Side-chain replacements in a nanobody against DOPA 4,5-dioxygenase

The target was the enzyme DOPA 4,5-dioxygenase, represented by this sequence: MTGFDEIAIQGFHAHVYYDAATLEQARALCEEAARRFPLQMGRMHQKPVGPHPDWSCQLAFAPEVFADLVPWLALHRGGLVVFIHPQTGDELVDHRDRAIWMGAVRPLDLTCLM

The binder was a nanobody, which began as: QVQLVESGGGLVQAGGSLRLSCAASGSTSGISHMGWYRQAPGKQRELVAAISVEGITYYADSVKGRFTISRGNAKNTVYLQMNSLSVEDTAVYYCAALAFLTDDDTGKIRLDIYWGQGTQVTVSS

The two are predicted to dock like this:
């Protein structure tokens, strides 16, 4: 059995996915999260960016916020897909191997992280 | 680099009050949130209170109504007024500054967290 190496987590991203029909729902969710928790809301993208197959908005937060924010997202996301990953300094591995999905698993384009 | 200097901890009887202060210096332009986290022996570090540069405040449920976070005139200073203290508030309190740095090319946000040295708050019964 391999051991469990310690890997420092510097922070987390939660990416809220949406499309043209759900953009305003996603905006409301992200803005309310930023009012309730000490996090940074990114841009509301209206095209796929980076590895993300859908339109998305990122929420960046400290590890100490995870236990409060993530359950809140689970309760309030409605039908929106949320992709959560740690930031450890290895972006490819963080997206490929350390993903947390709410609602559905979506196909990431990992080639932009290689 | 951001350096945080905290003060105001100490020993206080239950029911009493303390005021913590924290001043940030150095490359402070990227700081979006400042606040306090605490860690009691054998427990995980937890958020106590934070304030954004826009003035939005955040409190843990356990301190809401008893603690008040505020920002000083020199924006890089925050205060935590701690009232109605109980023994459960005993912990090392750490000032933290959260700098969210956006990559101009990708829009990706990186978090840098700067921590103070910690100040002991001990509440005696």
């Amino acid at each position: 059995m391999t051991g469990f190496d310690e890997i420092a987590i510097q922070g987390f991203h939660a990416h809220v996915y949406y499309d043209a029909a759900t953009l305003e729902q996603a905006r409301a969710l992200c803005e309310e999260a930023a009012r309730r928790f000490p996090l940074q809301m990114g841009r509301m993208h209206q095209k796929p960016v980076g590895p993300h197959p859908d339109w998305s908005c990122q929420l960046a937060f400290a590890p100490e916020v995870f236990a409060d924010l993530v359950p809140w997202l689970a309760l309030h996301r409605g039908g929106l897909v949320v992709f959560i990953h740690p930031q450890t300094g290895d972006e490819l591995v963080d997206h490929r191997d350390r993903a947390i999905w709410m609602g559905a698993v979506r196909p990431l384009d990992l080639t932009c992280l290689m | 680099q951001v350096q945080l200097v905290e003060s105001g901890g100490g020993l206080v009887q239950a029911g009493g009050s303390l005021r913590l202060s924290c001043a940030a210096s150095g490359s402070t332009s990227g700081i979006s949130h400042m606040g306090w986290y605490r860690q009691a022996p054998g427990k995980q570090r937890e958020l106590v209170a934070a304030i954004s540069v826009e003035g939005i405040t955040y409190y843990a449920d356990s301190v809401k109504g008893r603690f008040t976070i505020s920002r000083g005139n020199a924006k890089n200073t925050v205060y935590l007024q701690m009232n109605s203290l109980s023994v459960e508030d005993t912990a090392v309190y750490y000032c933290a500054a959260l700098a969210f740095l956006t990559d101009d090319d990708t829009g990706k946000i990186r978090l840098d967290i700067y921590w103070g040295q910690g100040t002991q708050v001990t509440v005696s019964s």

Residues are numbered sequentially along each chain, not by an antibody scheme. The site on the target ran from helical Arg35 into a loop bearing Phe37, Pro38 and Gln40, and took in the strand around Ala60 and the acidic Glu64, Asp68 and Glu91. The nanobody met it with its framework and its three binding loops, CDR1 to CDR3. All structures and binding effects described here were computed, not measured.

The first candidate changed the binder's alanine 50 to tryptophan and ranked worse than the starting design. Ala50, in CDR2, had rested against target Pro38, whereas the variant could not be placed reliably on the target. The space that held a methyl group was probably too small for an indole ring.

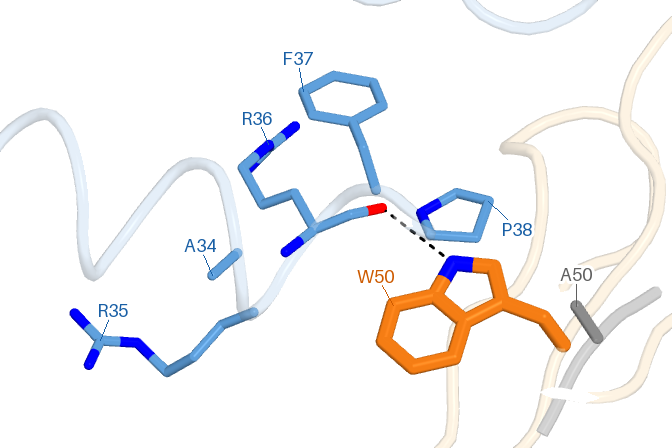
Alanine 50 to tryptophan near target Phe37 and Pro38, with the old side chain in gray, the new one in orange and target residues in blue. Only one of the repeated predictions is pictured each time, with dashes for its possible hydrogen bonds; the text follows the consensus of the predictions, so the two can differ.

Changing tyrosine 58 to phenylalanine, also in CDR2, left the ranking about the same. Tyr58 had lain against target Arg36, Phe37 and Pro38 and made a hydrogen bond to the backbone of Ala34. Phenylalanine gave up that bond but kept the packing and added target Arg35, which suggested that the ring mattered more than its hydroxyl. The starting design remained the running best.

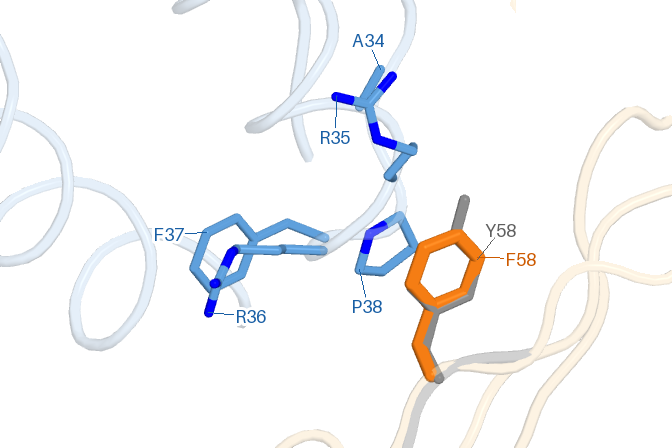
Tyrosine 58 to phenylalanine beside target residues Ala34 to Pro38.

A replacement at the same position, tyrosine 58 to arginine, brought a large predicted loss. No dependable arrangement of the complex emerged. A flexible, charged chain was presumably a poor substitute for a flat ring against the nonpolar Phe37 and Pro38 of the target.

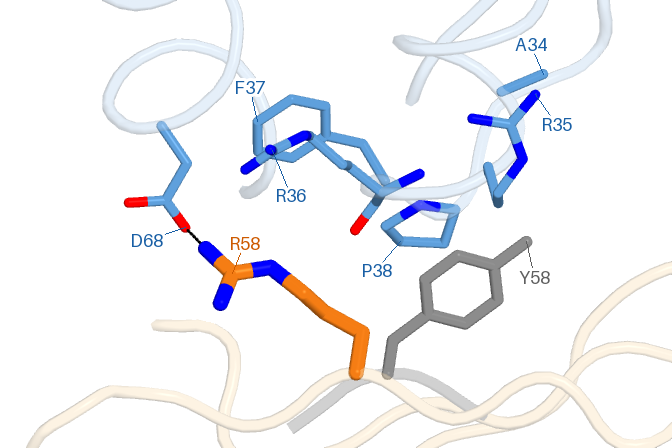
Tyrosine 58 to arginine, with target Ala34 to Pro38 and Asp68.

The next candidate combined isoleucine 109 to glutamine with leucine 111 to lysine, and was predicted to bind far worse. In CDR3, Ile109 had fitted against target Gln40, Gln58 and Ala60 while its backbone bonded to His13, and Leu111 had covered target Phe61 and Ala62. The variant's position on the target was uncertain. Polar groups are costly to bury against nonpolar surface, a likely cause, although the blame could not be divided between the replacements.

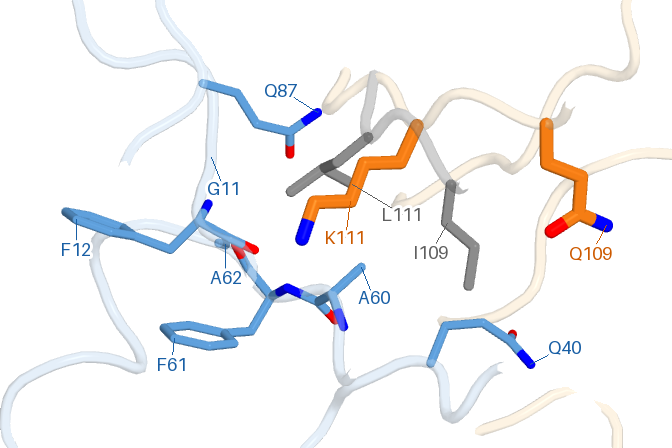
Isoleucine 109 to glutamine and leucine 111 to lysine, superimposed on the earlier design's pose near target Gln40, Ala60, Phe61 and Ala62.

Changing isoleucine 56 to tryptophan in CDR2 brought a large predicted gain. Isoleucine had only grazed target Arg35, whereas tryptophan lay against it, plausibly because a broad aromatic face suits the long, positively charged arginine side chain. Nearby, binder Tyr58 left target Ala34 and Arg36 to touch Asp68 and form a hydrogen bond with it, while binder Ile113 lost contact with target Ala62. This candidate became the running best.

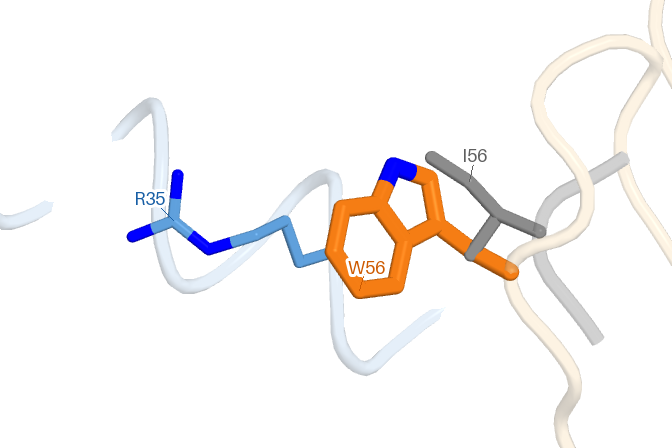
Isoleucine 56 to tryptophan beside target Arg35.

On that background, glycine 107 to alanine ranked better and was also carried forward. This CDR3 residue kept its backbone hydrogen bond to target Gln58, and neighbouring Lys108 now packed against its salt-bridge partner, target Glu91. Alanine made no new contact itself, so it may have helped by restricting the loop's flexibility.

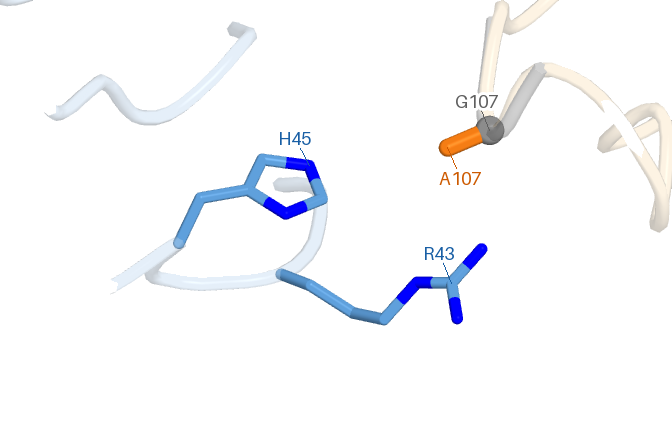
Glycine 107 to alanine, with target Arg43 and His45.

The candidate with leucine 111 to tyrosine was expected to be a much weaker binder than the running best. Leucine had sat against target Ala62, but tyrosine merely brushed Gln87. Binder Phe100 also lost contact with target Phe61, and Tyr58 slipped from target Asp68 back to Ala34 and Arg36. The larger ring apparently did not fit where leucine had.

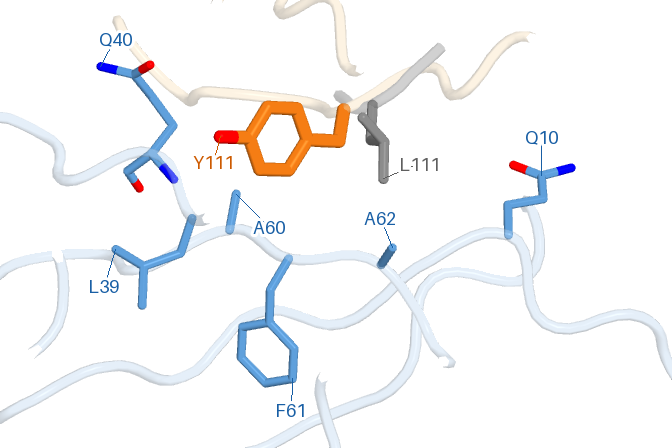
Leucine 111 to tyrosine near target Ala60, Phe61 and Ala62.

Tyrosine 58 to phenylalanine, paired with aspartate 104 to glutamate, was predicted to be tolerated, with essentially no change in rank. Phe58 stayed against target Phe37, Pro38 and Asp68 without the hydrogen bond to Asp68. In CDR3, Asp104 had scarcely reached target Arg43, and Glu104 made no lasting contact. The hydroxyl again seemed dispensable, but neither replacement was kept.

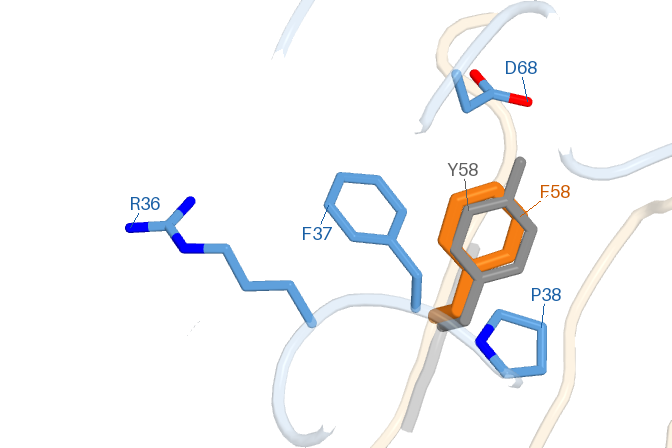
Tyrosine 58 to phenylalanine among target Arg36, Phe37, Pro38 and Asp68.

Tyrosine 58 to lysine ranked far worse. Lysine formed a salt bridge with target Asp68 and leaned on Glu64, but abandoned Phe37 and Pro38, and the nanobody shifted. Binder His33 and Tyr37 gained hydrogen bonds to target Glu64, while Ala50 parted from target Pro38 and Trp56 from target Arg35. The new polar contacts evidently did not repay the lost packing.

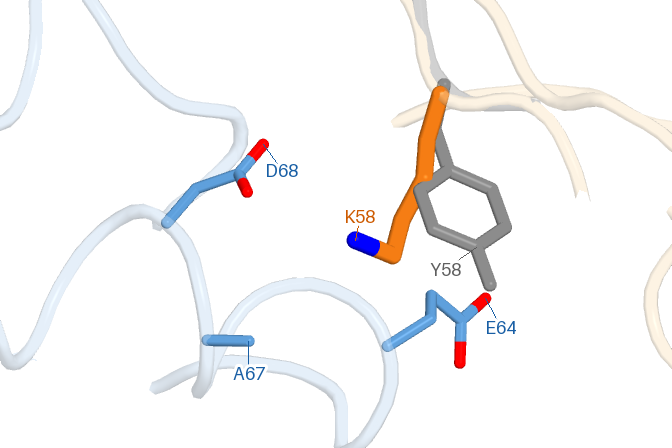
Tyrosine 58 to lysine near target Glu64, Ala67 and Asp68, with the old binder superimposed on the new pose.

Together, alanine 99 to valine and lysine 108 to aspartate gave a predicted gain, and both CDR3 replacements entered the running best. The contacts did not explain this. Position 99 had no persistent target contact before or after, and Asp108 exchanged a salt bridge with target Glu91 for a normally unfavorable pairing of negative charges. Binder Ala107 lost its backbone bond to target Gln58, and Phe100 its contact with target Phe61. Neither replacement was tested alone, so neither could take the credit.

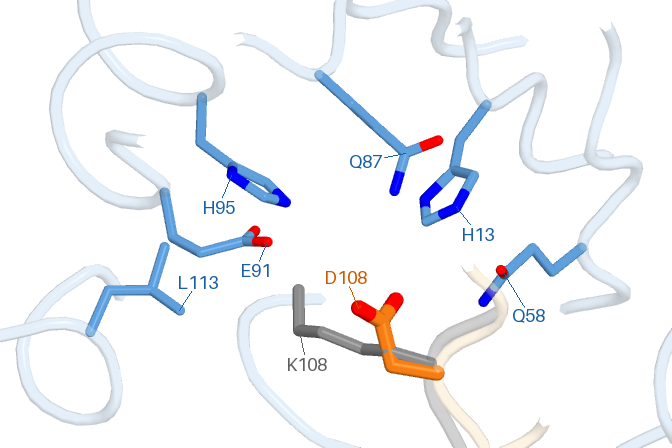
Lysine 108 to aspartate, with target His13, Gln58, Gln87 and Glu91.

Combining tyrosine 58 to tryptophan with leucine 111 to tryptophan was predicted to be severely damaging. Tyr58 had engaged target Phe37, Pro38 and Asp68, and Leu111 target Ala62, but the variant found no convincing placement. Excess bulk at 111 would agree with the earlier tyrosine result, although position 58 might also have contributed.

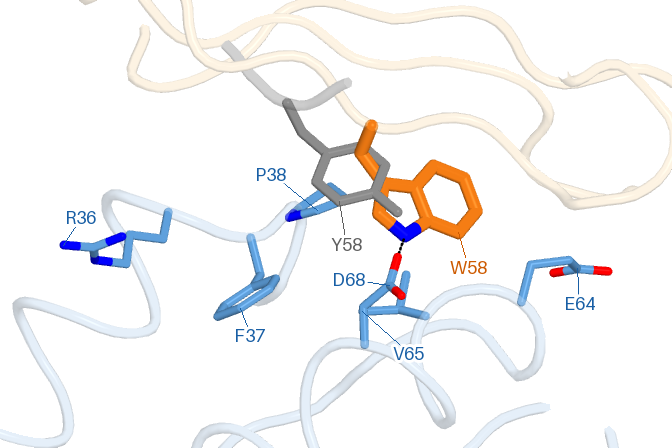
Tyrosine 58 to tryptophan near target Phe37, Pro38, Glu64 and Asp68.

In CDR1, serine 32 to histidine ranked far worse. Both side chains made only glancing contact with target Gln40, and binder His33 even gained a hydrogen bond to the backbone of target Leu39. These contacts offered no clear reason for so large a predicted loss.

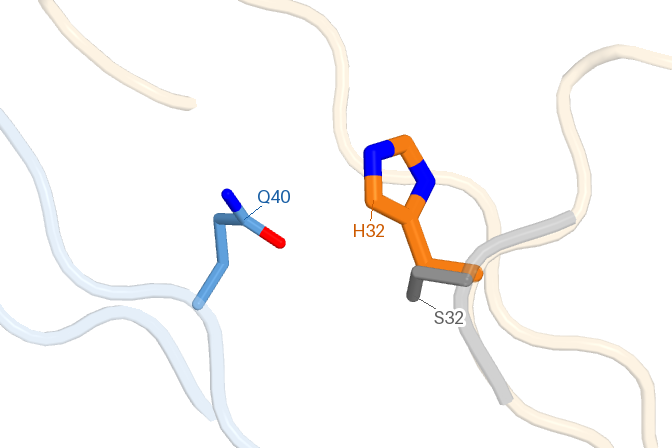
Serine 32 to histidine beside target Gln40.

The candidate with tryptophan 56 to arginine was predicted to bind worse. Where the indole had rested on target Arg35, arginine only skimmed Ala34 and Arg35, and binder Tyr58 no longer packed against target Asp68. Loss of the aromatic face was the likely cause, perhaps compounded by repulsion between the arginines.

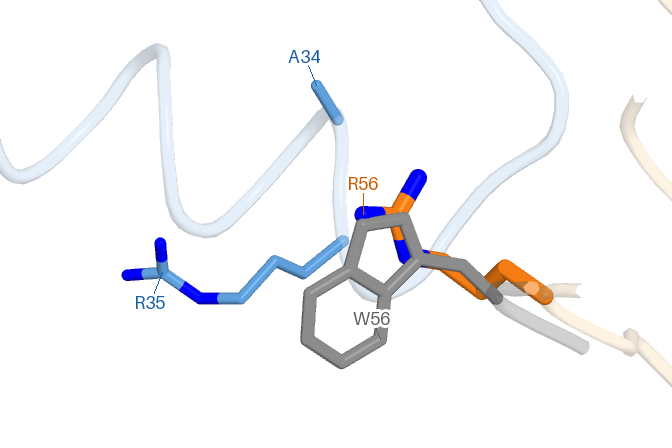
Tryptophan 56 to arginine, with target Ala34 and Arg35.

Returning tryptophan 56 to isoleucine gave a predicted loss. Contact with target Arg35 became marginal again, and binder Tyr58 moved from target Asp68 back to Ala34 and Arg36. The advantage of tryptophan therefore held even after the changes in CDR3.

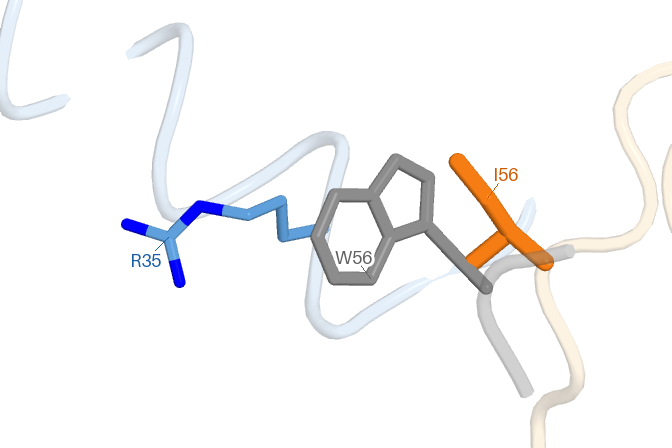
Tryptophan 56 to isoleucine next to target Arg35.

Changing tryptophan 56 to glutamate was expected to make a weaker binder. Despite its opposite charge, glutamate hardly reached target Arg35 and formed no salt bridge, and binder Tyr58 again traded target Asp68 for Ala34 and Arg36. Broad contact seemed to count for more here than charge.

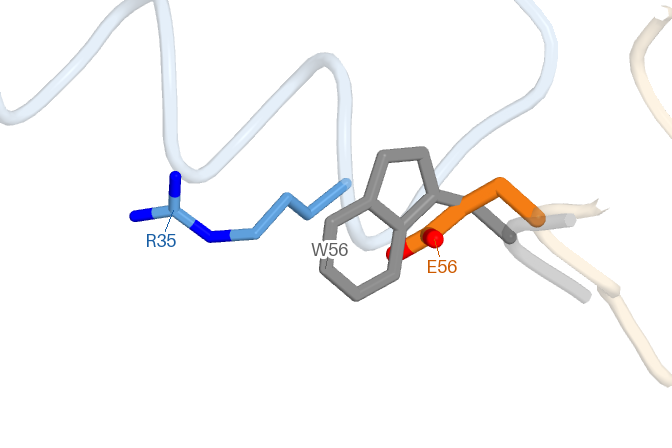
Tryptophan 56 to glutamate near target Arg35.

Tryptophan 56 to lysine, together with tyrosine 58 to phenylalanine, ranked worse. Lys56 still lay along target Arg35, while Phe58 touched target Arg36, Phe37 and Pro38 but not Asp68. A backbone bond to target Gln87 passed from binder Ile109 to Leu111, and Ile113 regained target Ala62. Since phenylalanine had been tolerated before, losing the indole was the more probable cause, though this pair did not isolate it.

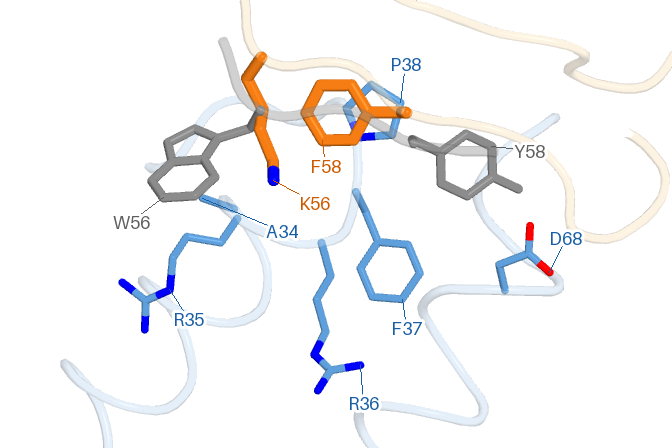
Tryptophan 56 to lysine and tyrosine 58 to phenylalanine, with target Ala34 to Pro38 and Asp68.

The best design overall carried isoleucine 56 to tryptophan, alanine 99 to valine, glycine 107 to alanine and lysine 108 to aspartate. It ranked far better than the start, and its interface was modelled with confidence.

Its sequence was: QVQLVESGGGLVQAGGSLRLSCAASGSTSGISHMGWYRQAPGKQRELVAAISVEGWTYYADSVKGRFTISRGNAKNTVYLQMNSLSVEDTAVYYCAALVFLTDDDTADIRLDIYWGQGTQVTVSS

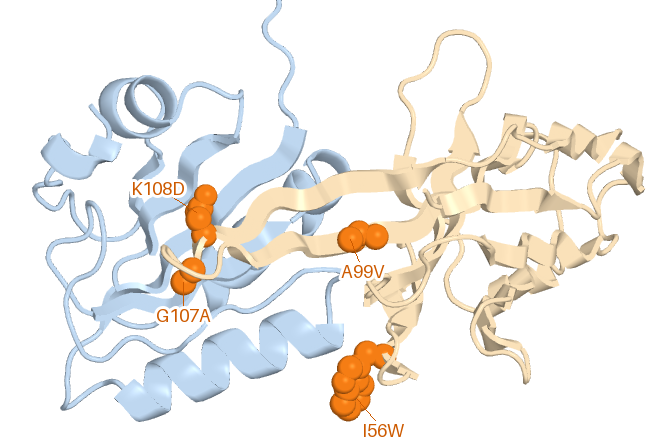
The whole final complex, with the target in pale blue, the binder in pale orange and side chains that differ from the start as orange spheres.

Against this target, the predictions favored well-fitted packing over added charge. In CDR2 they favored tryptophan at 56 against target Arg35, tyrosine or phenylalanine at 58 over target Phe37 and Pro38, and a small residue at 50. In CDR3 they favored keeping aliphatic Ile109 and Leu111 against target Ala60 and Ala62, with the backbone of Ile109 bonded to target His13, Gln58 and Gln87. Ala107 was preferred to glycine, and Val99 with Asp108 was supported only as a pair. The remaining contacts came from positions that were never varied: His33 and Leu47 on target Pro38, Tyr37 and Arg45 on target Glu64, and Phe100 on target Leu39, Gln40 and Ala60. The predictions argued against tryptophan at 50, histidine at 32, charged side chains at 56 or 58, large rings at 111, and polar residues at 109 and 111 together.